An aspartate exposed on a helix of the target, a DUF4164 family protein, stood out where a charged stretch of surface gave way to a long stripe of leucines and valines. The starting design, a 94-residue minibinder with two helices, laid its second helix along that stripe and met the aspartate with arginine and serine side chains.

Target sequence: MIDVKRSADGRRTQEDDMAGQRVDEALEVLGQAISRLETAVAARADRLTRDEADSEARQQDVSALRDEYAALRGDYTQLRDVVEQVDGRLDGTVARLRALLDLEG

Starting binder sequence: SDAEEVARALRGARETLEEDLEEFRKVKRELRELLRQAEELEERVGDGDELAEAVRAVIREIRSLIRAVDELISIATRSIRRAERQSRIVAALQ

In silico complex, binder last:
Amino acid sequence: MIDVKRSADGRRTQEDDMAGQRVDEALEVLGQAISRLETAVAARADRLTRDEADSEARQQDVSALRDEYAALRGDYTQLRDVVEQVDGRLDGTVARLRALLDLEG
Amino acid sequence: SDAEEVARALRGARETLEEDLEEFRKVKRELRELLRQAEELEERVGDGDELAEAVRAVIREIRSLIRAVDELISIATRSIRRAERQSRIVAALQ
């Protein structure tokens, strides 16, 4: 029962707001997970660097981890940018449709 | 260990991305329902006045939002694949 027309009280409007809030909260949790990953990758890279005189394979592993972290961080930035656009536009669009539906009764 | 911490962080990131993907799909379903409501309203008001134009503008905006959410789904899907690949690299190092 997701009829915007019937969302005259705070419950229906809150459901629309909660969908945007859930997306925002999910991205915040993802940002925290990426931050923990950044910390862990830095620590492992430091250990591998201390051992690098002994192993070329470890240098390749550090490079691979760094590349994948950078790619994941880029994806997060893109997600954040698009979510911000969706959240702002979604609220306005729902409000406009509700106003139009109210005009037609 | 450091490797275990990285693996845990990667699993956490992947799980979060999978939850995000599910939420984006839910938002897309909600947008499609809004589109149906707006199209029904367009049919009722017909052509030729300011109300009809306003309804058409809302329809265009909803369709644009659906395309933006499809982009979110595409990015999240790619990110999940990256996290899975990196998890396999980290596991192979243990």
């Amino acid at each position: 029962m997701i009829d915007v027309k019937r969302s005259a009280d705070g419950r229906r409007t809150q459901e629309d707001d909660m969908a945007g809030q859930r997306v925002d909260e999910a991205l915040e949790v993802l940002g925290q997970a990426i931050s923990r990953l950044e910390t862990a990758v830095a620590a492992r890279a430091d250990r591998l660097t201390r051992d690098e005189a002994d192993s070329e394979a470890r240098q390749q592993d550090v490079s691979a981890l760094r590349d994948e972290y950078a790619a994941l961080r880029g994806d997060y930035t893109q997600l954040r940018d698009v979510v911000e656009q969706v959240d702002g536009r979604l609220d306005g669009t729902v409000a406009r449709l509700r106003a139009l539906l109210d005009l037609e009764g | 260990s450091d490797a275990e911490e990285v693996a845990r962080a990667l699993r956490g990131a992947r799980e979060t991305l999978e939850e995000d993907l599910e939420e984006f799909r839910k938002v897309k379903r909600e947008l499609r329902e809004l589109l149906r409501q707006a199209e029904e309203l367009e049919e009722r008001v017909g052509d030729g006045d300011e109300l009809a134009e306003a309804v058409r503008a809302v329809i265009r905006e909803i369709r644009s939002l659906i395309r933006a959410v499809d982009e979110l789904i595409s990015i999240a899907t790619r990110s999940i694949r990256r996290a899975e690949r990196q998890s396999r690299i980290v596991a192979a190092l243990q």

The structures were predicted, and each outcome came from comparing their computed interface scores, so nothing here was measured. Every step introduced one or two mutations into the parent sequence, meaning the best design up to that point, and only a variant that ranked higher replaced it.

## Step 1: Binder position 34

Tyrosine in place of Leu34, in the binder's first helix, was predicted to improve binding. The leucine had rested against target Val4 and Leu97, whereas the tyrosine lay against Val94 and Leu97. The larger ring may have covered this hydrophobic patch better. Elsewhere, binder Leu31 gained contact with target Leu90, and binder Lys26 no longer sat near the like-charged target Arg22, although some other packing was lost. Tyr34 entered the parent sequence.

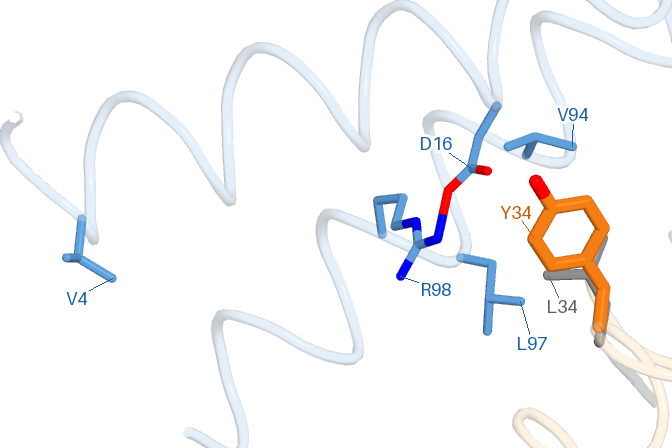
Tyrosine (orange) in place of binder Leu34 (gray), with target residues including Val4, Val94 and Leu97 in blue. Throughout, dashed lines are the polar contacts of just the one model drawn; the text follows the consensus of the predictions, so the two can differ.

## Step 2: Binder position 16

Alanine in place of Thr16 left the ranking about the same. The threonine, on the first helix, had touched target Val29, Leu30 and Ala33, while alanine reached only Leu30. Binder Asp20 also came against Leu30, which may have offset the loss. The parent sequence kept its threonine.

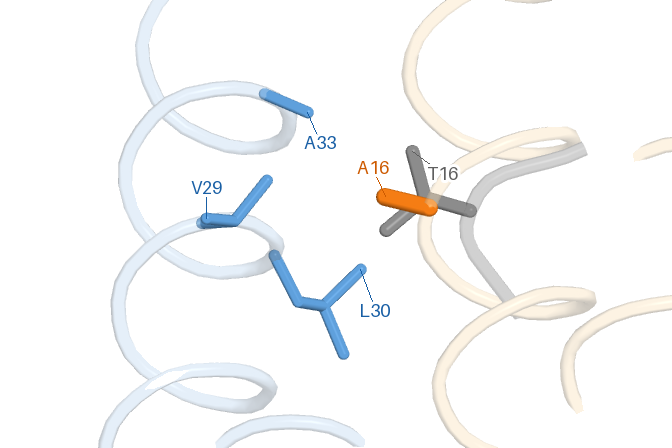
Alanine in place of binder Thr16, beside target Val29, Leu30 and Ala33.

## Step 3: Binder positions 23 and 24

Glutamine in place of Glu23, together with tryptophan in place of Phe24, was predicted to leave binding essentially unchanged. The glutamine gave up a salt bridge to target Arg22, and the tryptophan leaned on target Val23 as the phenylalanine had. These first-helix mutations may have been individually neutral or may have cancelled out, and neither was retained.

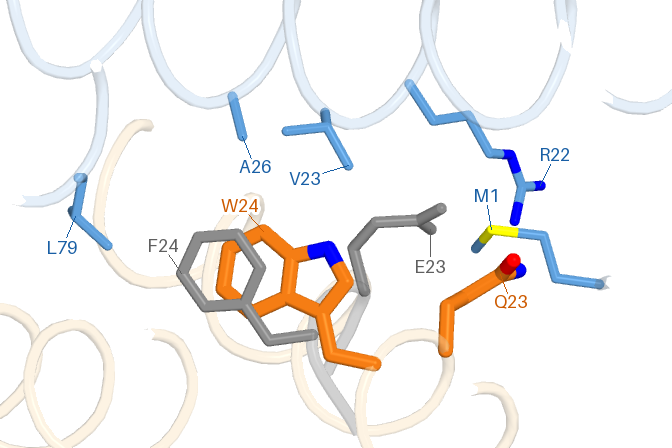
Glutamine and tryptophan in place of binder Glu23 and Phe24, with target Arg22, Val23, Ala26 and Leu79.

## Step 4: Binder positions 41 and 72

With isoleucine in place of both Leu41 and Leu72, the design ranked lower. Position 41, on the first helix, still met target Leu100, Leu101 and Glu104. Position 72, on the second, kept target Leu79, Val82 and Val83 and added Val86. These contacts did not explain the decline, though isoleucine branches close to the backbone and generally suits a helix less well than leucine.

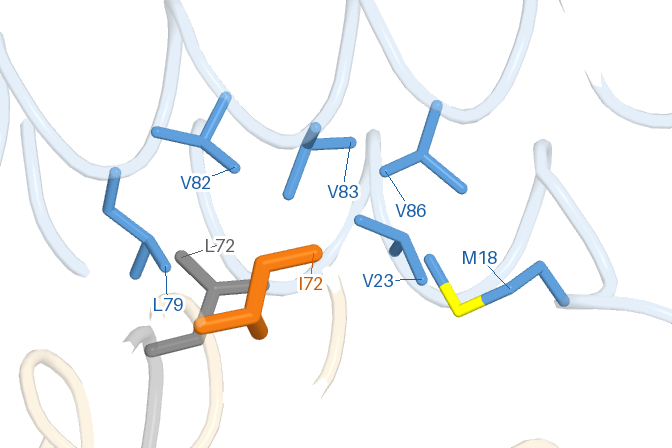
Isoleucine in place of binder Leu72, among target Leu79, Val82, Val83 and Val86.

## Step 5: Binder positions 3 and 38

Valine in place of Ala3 and arginine in place of Ala38 were predicted to destabilize the complex severely. On the parent's first helix, Ala3 had only grazed target Arg44, while Ala38 sat against target Leu97. The variant could not be placed reliably. A long, charged side chain may have fitted poorly against that leucine, but its effect was not separated from the valine's.

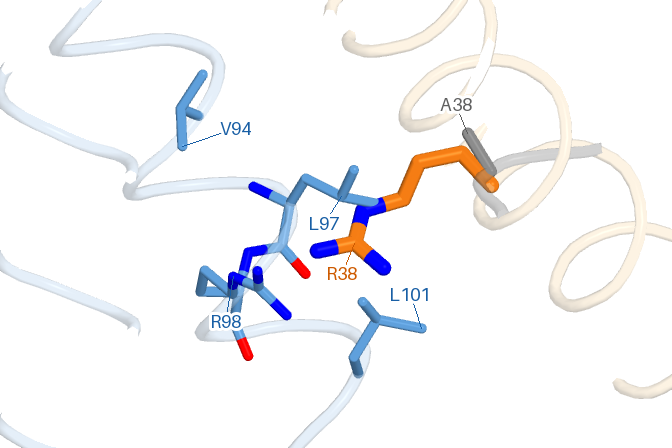
Arginine in place of binder Ala38, overlaid on the parent's pose near target Val94, Leu97, Arg98 and Leu101.

## Step 6: Binder positions 6 and 44

A variant carrying arginine in place of Val6 and leucine in place of Arg44 was far inferior by the score. Binder Val6 had nestled against target Ala40, Val41 and Arg44, while the binder's own Arg44, at the other end of the first helix, scarcely reached target Glu104. No dependable pose emerged, so repulsion between the new arginine and target Arg44 remained only one possible cause.

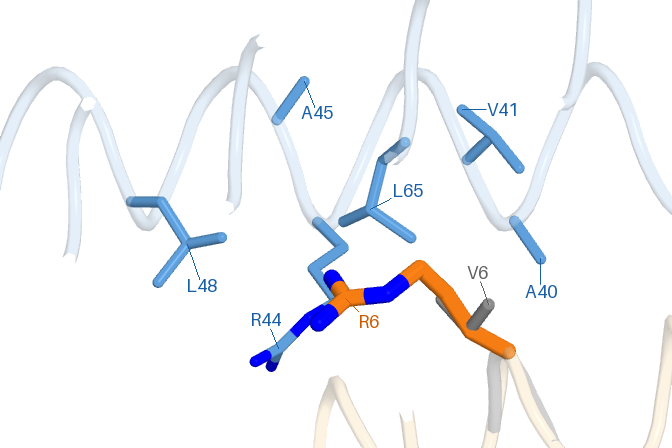
Arginine in place of binder Val6, overlaid on the parent's pose near target Ala40, Val41 and Arg44.

## Step 7: Binder positions 34 and 45

Phenylalanine in place of Tyr34, combined with leucine in place of Val45, was predicted to impair binding. Tyr34 had covered target Val94 and Leu97, and Val45 had lightly brushed target Glu104. The variant's position on the target was uncertain. Either the missing hydroxyl or the bulkier leucine could have been responsible, so this step did not establish a need for the hydroxyl.

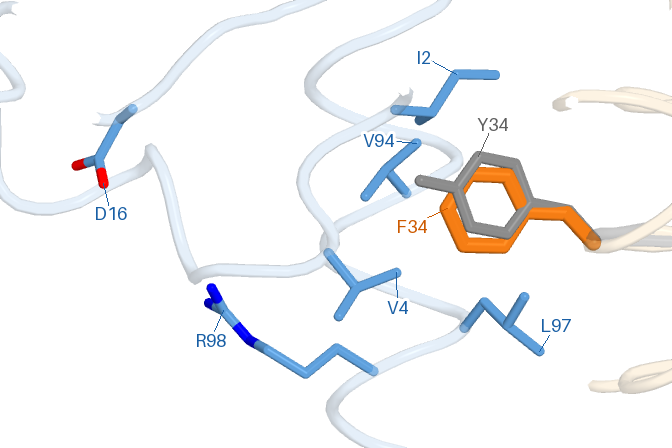
Phenylalanine in place of binder Tyr34, with target Val94, Leu97 and Arg98.

## Step 8: Binder positions 75 and 78

Lysine in place of Ile75 and alanine in place of Arg78 lowered the ranking. On the second helix, Ile75 had lain across target Asp75, Gln78 and Leu79, while Arg78 formed a salt bridge to Asp75 and a hydrogen bond to Gln78. The variant had no trustworthy pose. Alanine could supply neither polar interaction, and lysine, despite the nearby acid, may have been a poor substitute for hydrophobic packing.

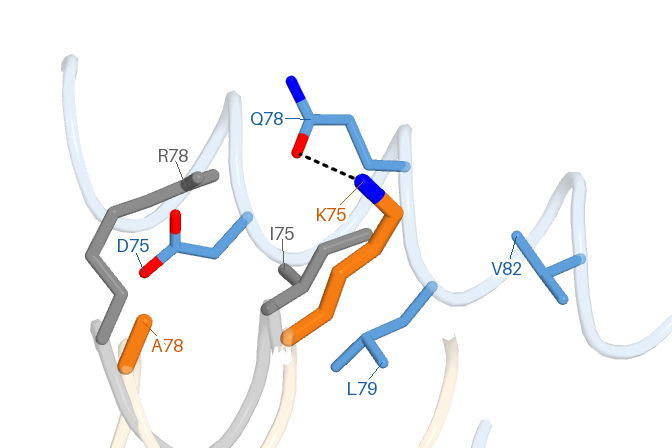
Lysine and alanine in place of binder Ile75 and Arg78, facing target Asp75, Gln78, Leu79 and Val82.

## Step 9: Binder positions 61 and 71

Together, lysine in place of Glu61 and isoleucine in place of Glu71 were predicted to impair binding greatly. From the second helix, Glu61 had paired with target Arg89 and touched Thr93, and Glu71 had rested on target Val82. Turning an attractive charge pair into a repulsive one was a plausible cause, but the modelled arrangement was unreliable and neither mutation was tested alone.

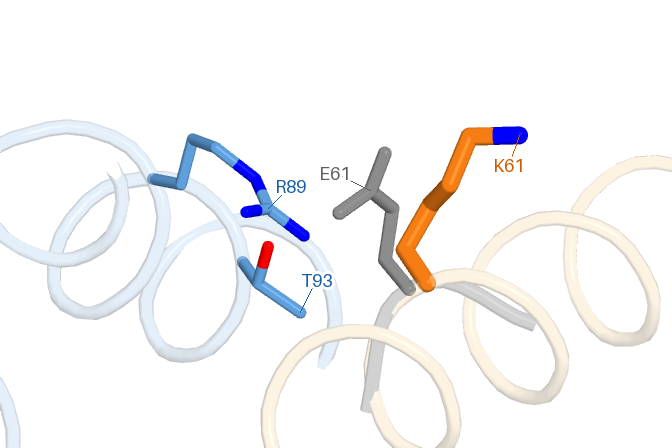
Lysine in place of binder Glu61, overlaid on the parent's pose beside target Arg89 and Thr93.

## Step 10: Binder position 82

Tyrosine in place of Arg82 was inferior by the score. This second-helix arginine had packed against target Ala71 and formed a salt bridge with Asp75. Although the variant's contacts could not be read with confidence, a neutral ring cannot replace that charge pairing, which may explain the result.

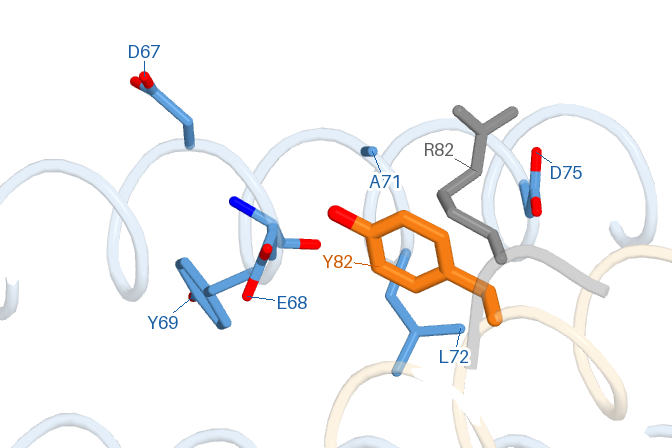
Tyrosine in place of binder Arg82, near target Glu68, Ala71, Leu72 and Asp75.

## Step 11: Binder positions 65 and 71

Valine in place of Leu65 and proline in place of Glu71 were predicted to destabilize the complex. Leu65 had fitted among target Val86, Arg89, Leu90 and Thr93, with Glu71 against target Val82. The prediction gave no clear placement for the variant. The shorter valine may have left a gap, and proline, which lacks a backbone amide hydrogen, may have disrupted the second helix.

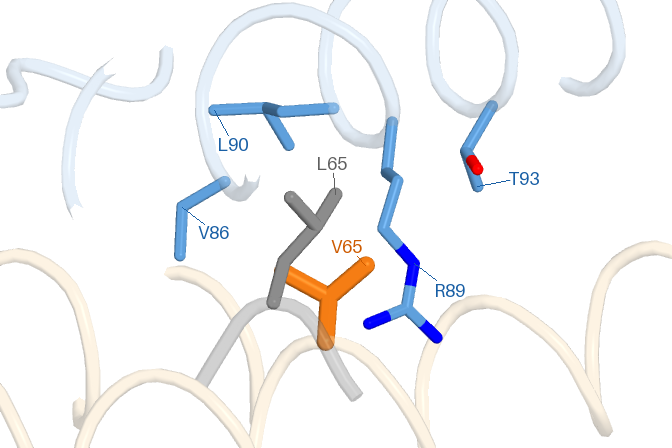
Valine in place of binder Leu65, with target Val86, Arg89, Leu90 and Thr93.

## Step 12: Binder position 82 again

With glutamine in place of Arg82, the binder ranked lower. Packing against target Ala71 and the salt bridge to Asp75 gave way to marginal contact with Glu68, Ala71 and Asp75. A new hydrogen bond from binder Glu71 to target Gln78 evidently did not compensate. Both tyrosine and glutamine had now fallen short, suggesting that this acidic patch favored a long, positive side chain.

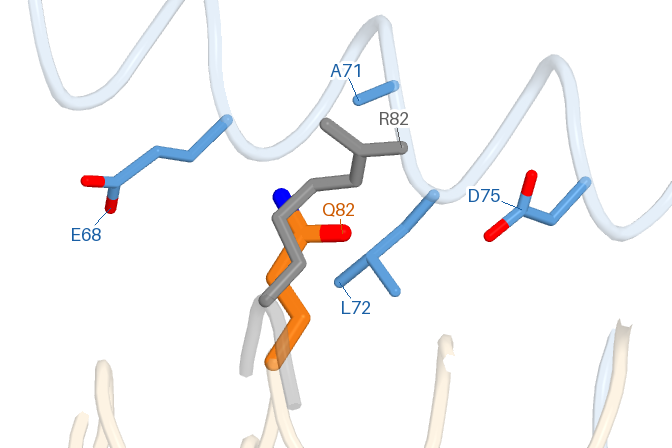
Glutamine in place of binder Arg82, opposite target Glu68, Ala71, Leu72 and Asp75.

## Step 13: Binder positions 2 and 37

Leucine in place of Asp2, along with glutamate in place of Gln37, was predicted to improve binding greatly. Asp2, at the start of the first helix, had formed salt bridges with target Arg44 and Arg47. In a shifted pose, the leucine lay against target Arg36 and Leu37 instead. Position 37 stayed peripheral, skimming target Leu101 and now Leu97 too.

Binder Glu5 gained a salt bridge to target Arg36, and binder Val6 left target Arg44 and met Ala33 and Ile34, while binder Ala9 and Leu10 lost target Leu37. A hydrophobic tip may have encouraged the new arrangement, but neither mutation could be credited separately. Both joined the parent sequence.

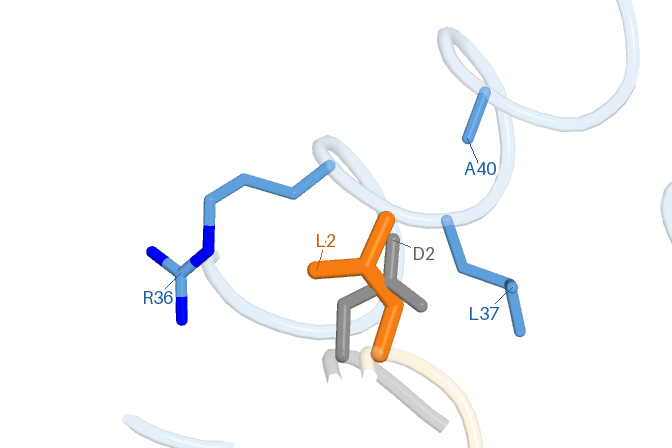
Leucine in place of binder Asp2, with the earlier binder overlaid on the new pose near target Arg36, Leu37 and Ala40.

## Step 14: Binder position 85

Lysine in place of Arg85 was predicted to impair binding. Late in the second helix, the lysine preserved the salt bridge to target Glu68 and also packed against it. However, the pose moved, separating binder Leu2 from target Arg36 and Leu37 and breaking the pairing of binder Glu5 with Arg36. The cost of this conservative mutation may therefore have arisen elsewhere in the interface.

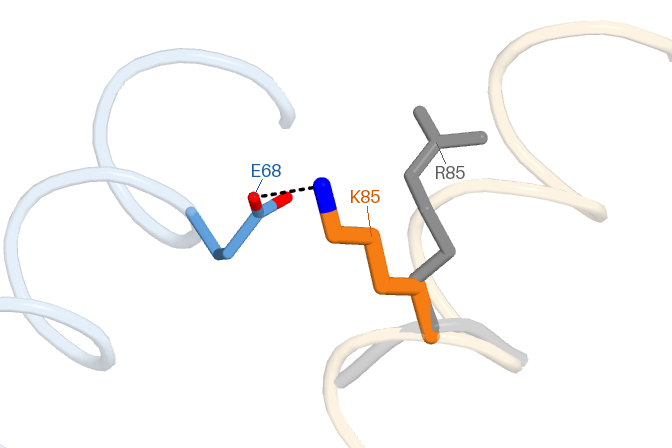
Lysine in place of binder Arg85 beside target Glu68, with the earlier binder overlaid on the new pose.

## Step 15: Binder position 89

Histidine in place of Ile89 ranked below the parent sequence. Near the end of the second helix, the isoleucine had contacted target Asp61, Ala64 and Leu65. Histidine kept Ala64 and hydrogen-bonded to target Glu68, while binder Arg82 and Arg85 lost their salt bridges to that glutamate. The new bond seemed a poor exchange for the packing and charge pairing that disappeared.

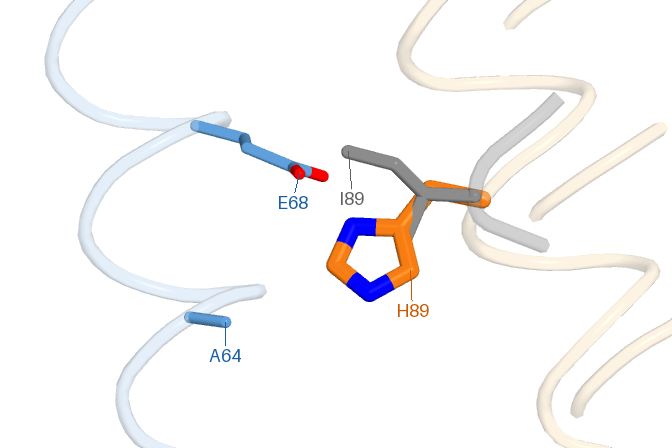
Histidine in place of binder Ile89 near target Ala64 and Glu68, with the earlier binder overlaid on the new pose.

## Step 16: Binder position 55

Phenylalanine in place of Val55 was predicted to destabilize the complex strongly. The valine, early in the second helix, had hardly reached target Leu100. The ring did pack there, but binder Leu41 lost its contacts with target Leu100 and Glu104. Despite some gains elsewhere, the added bulk may have crowded a neighbor that already covered this surface.

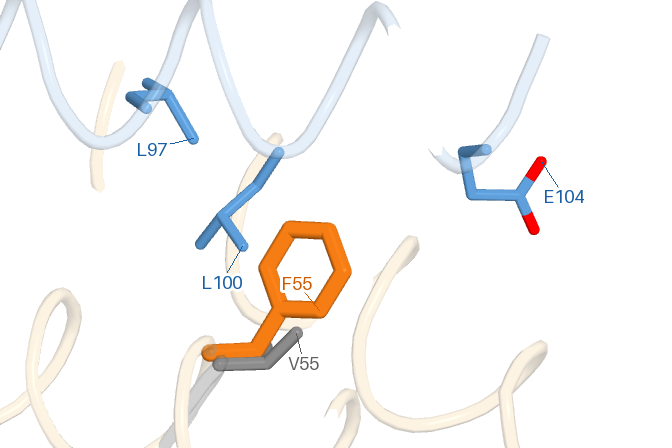
Phenylalanine in place of binder Val55, with target Leu97, Leu100 and Glu104.

## Step 17: Binder position 86

Methionine in place of Gln86 was superior by the score. It retained the glutamine's contacts with target Leu65 and Glu68 and extended to Tyr69. One turn away on the second helix, binder Arg82 gained packing against Glu68. A flexible, nonpolar side chain probably suited the leucine and tyrosine better than an amide did, and Met86 was carried into the parent sequence.

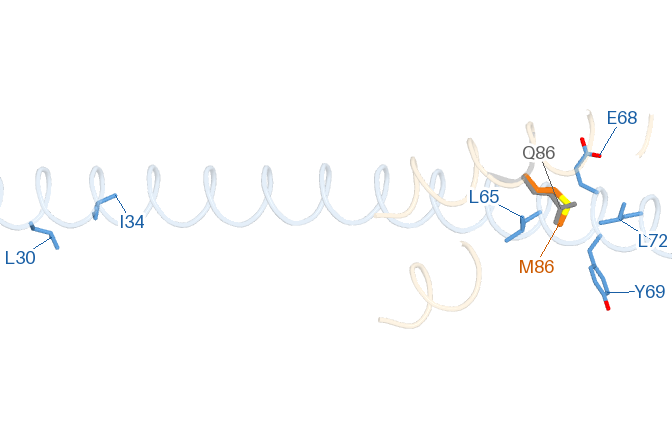
Methionine in place of binder Gln86, among target Leu65, Glu68, Tyr69 and Leu72.

## Step 18: Binder position 6

Isoleucine in place of Val6 made no appreciable difference to the score. In this parent sequence the valine had no consistent contact with the target, and the isoleucine found none either. The extra carbon apparently had nothing to engage, and valine stayed.

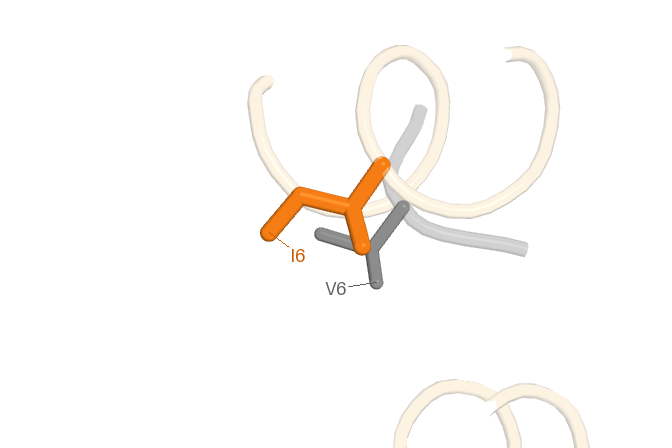
Isoleucine in place of binder Val6, with no target residue near enough to be shown.

## Step 19: Binder position 72

Methionine in place of Leu72 ranked about level with the parent sequence. It kept target Leu79, Val82 and Val83 and added Val86, just as isoleucine had in step 4. The patch seemed to tolerate another hydrophobic side chain without rewarding the extra reach, so the mutation was not adopted.

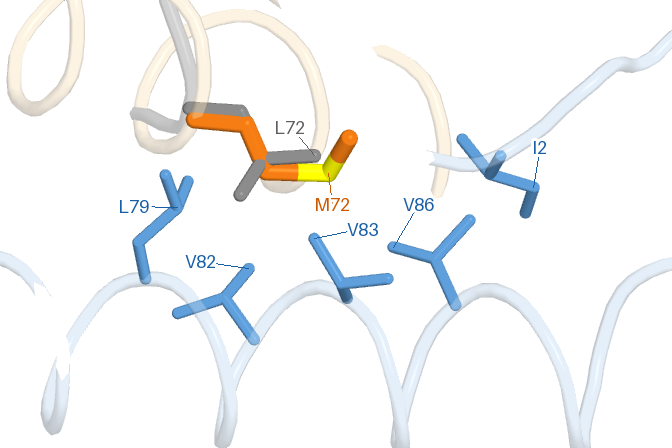
Methionine in place of binder Leu72 near target Leu79, Val82, Val83 and Val86, with the earlier binder overlaid on the new pose.

## The resulting design

The best design came from step 17 and ranked far higher than the start, with a confidently predicted interface. It carried leucine in place of Asp2, tyrosine in place of Leu34, glutamate in place of Gln37 and methionine in place of Gln86.

Final binder sequence: SLAEEVARALRGARETLEEDLEEFRKVKRELREYLREAEELEERVGDGDELAEAVRAVIREIRSLIRAVDELISIATRSIRRAERMSRIVAALQ

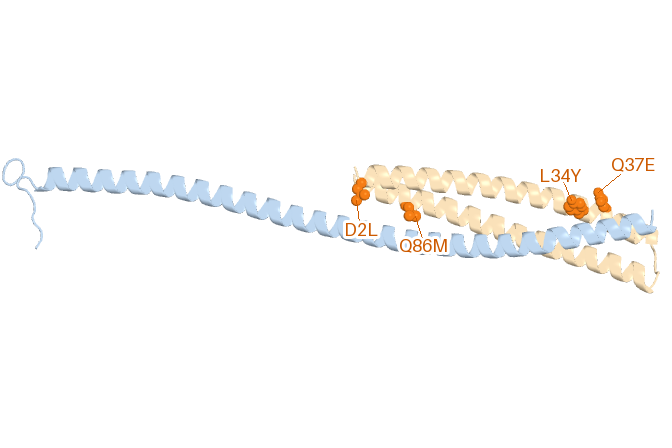
The whole final complex, with the target in pale blue, the binder in pale orange and the mutated side chains as orange spheres.

## What the target wants from a binder

The predictions favored nonpolar coverage of the target's stripe from Leu79 to Leu101. Binder Ala54, Val58, Leu65, Leu72 and Ile75 supplied it from the second helix, supported by Phe24, Leu31, Tyr34 and Leu41 from the first. Tyrosine was preferred to leucine at position 34. Around target Leu65, hydrophobic residues at binder positions 86 and 89 outranked the polar alternatives tried. Binder Leu2 and Glu37 were favored as a pair, although neither was among the final design's main contacts.

The preferred designs also matched the target's charges, with binder Arg78, Arg82 and Arg85 facing the acidic patch of target Glu68 and Asp75, and binder Glu61 and Ser64 meeting target Arg89.

Within the binder, the predictions argued against neutral residues at position 82, lysine at 85, histidine at 89 and a bulky ring at 55. Paired mutations gave less certain warnings against positive charge at 38, 61 or 75, against replacing interface leucines with valine or isoleucine, and against proline within a helix. Overall, they favored added contact that left the neighboring packing and salt bridges intact.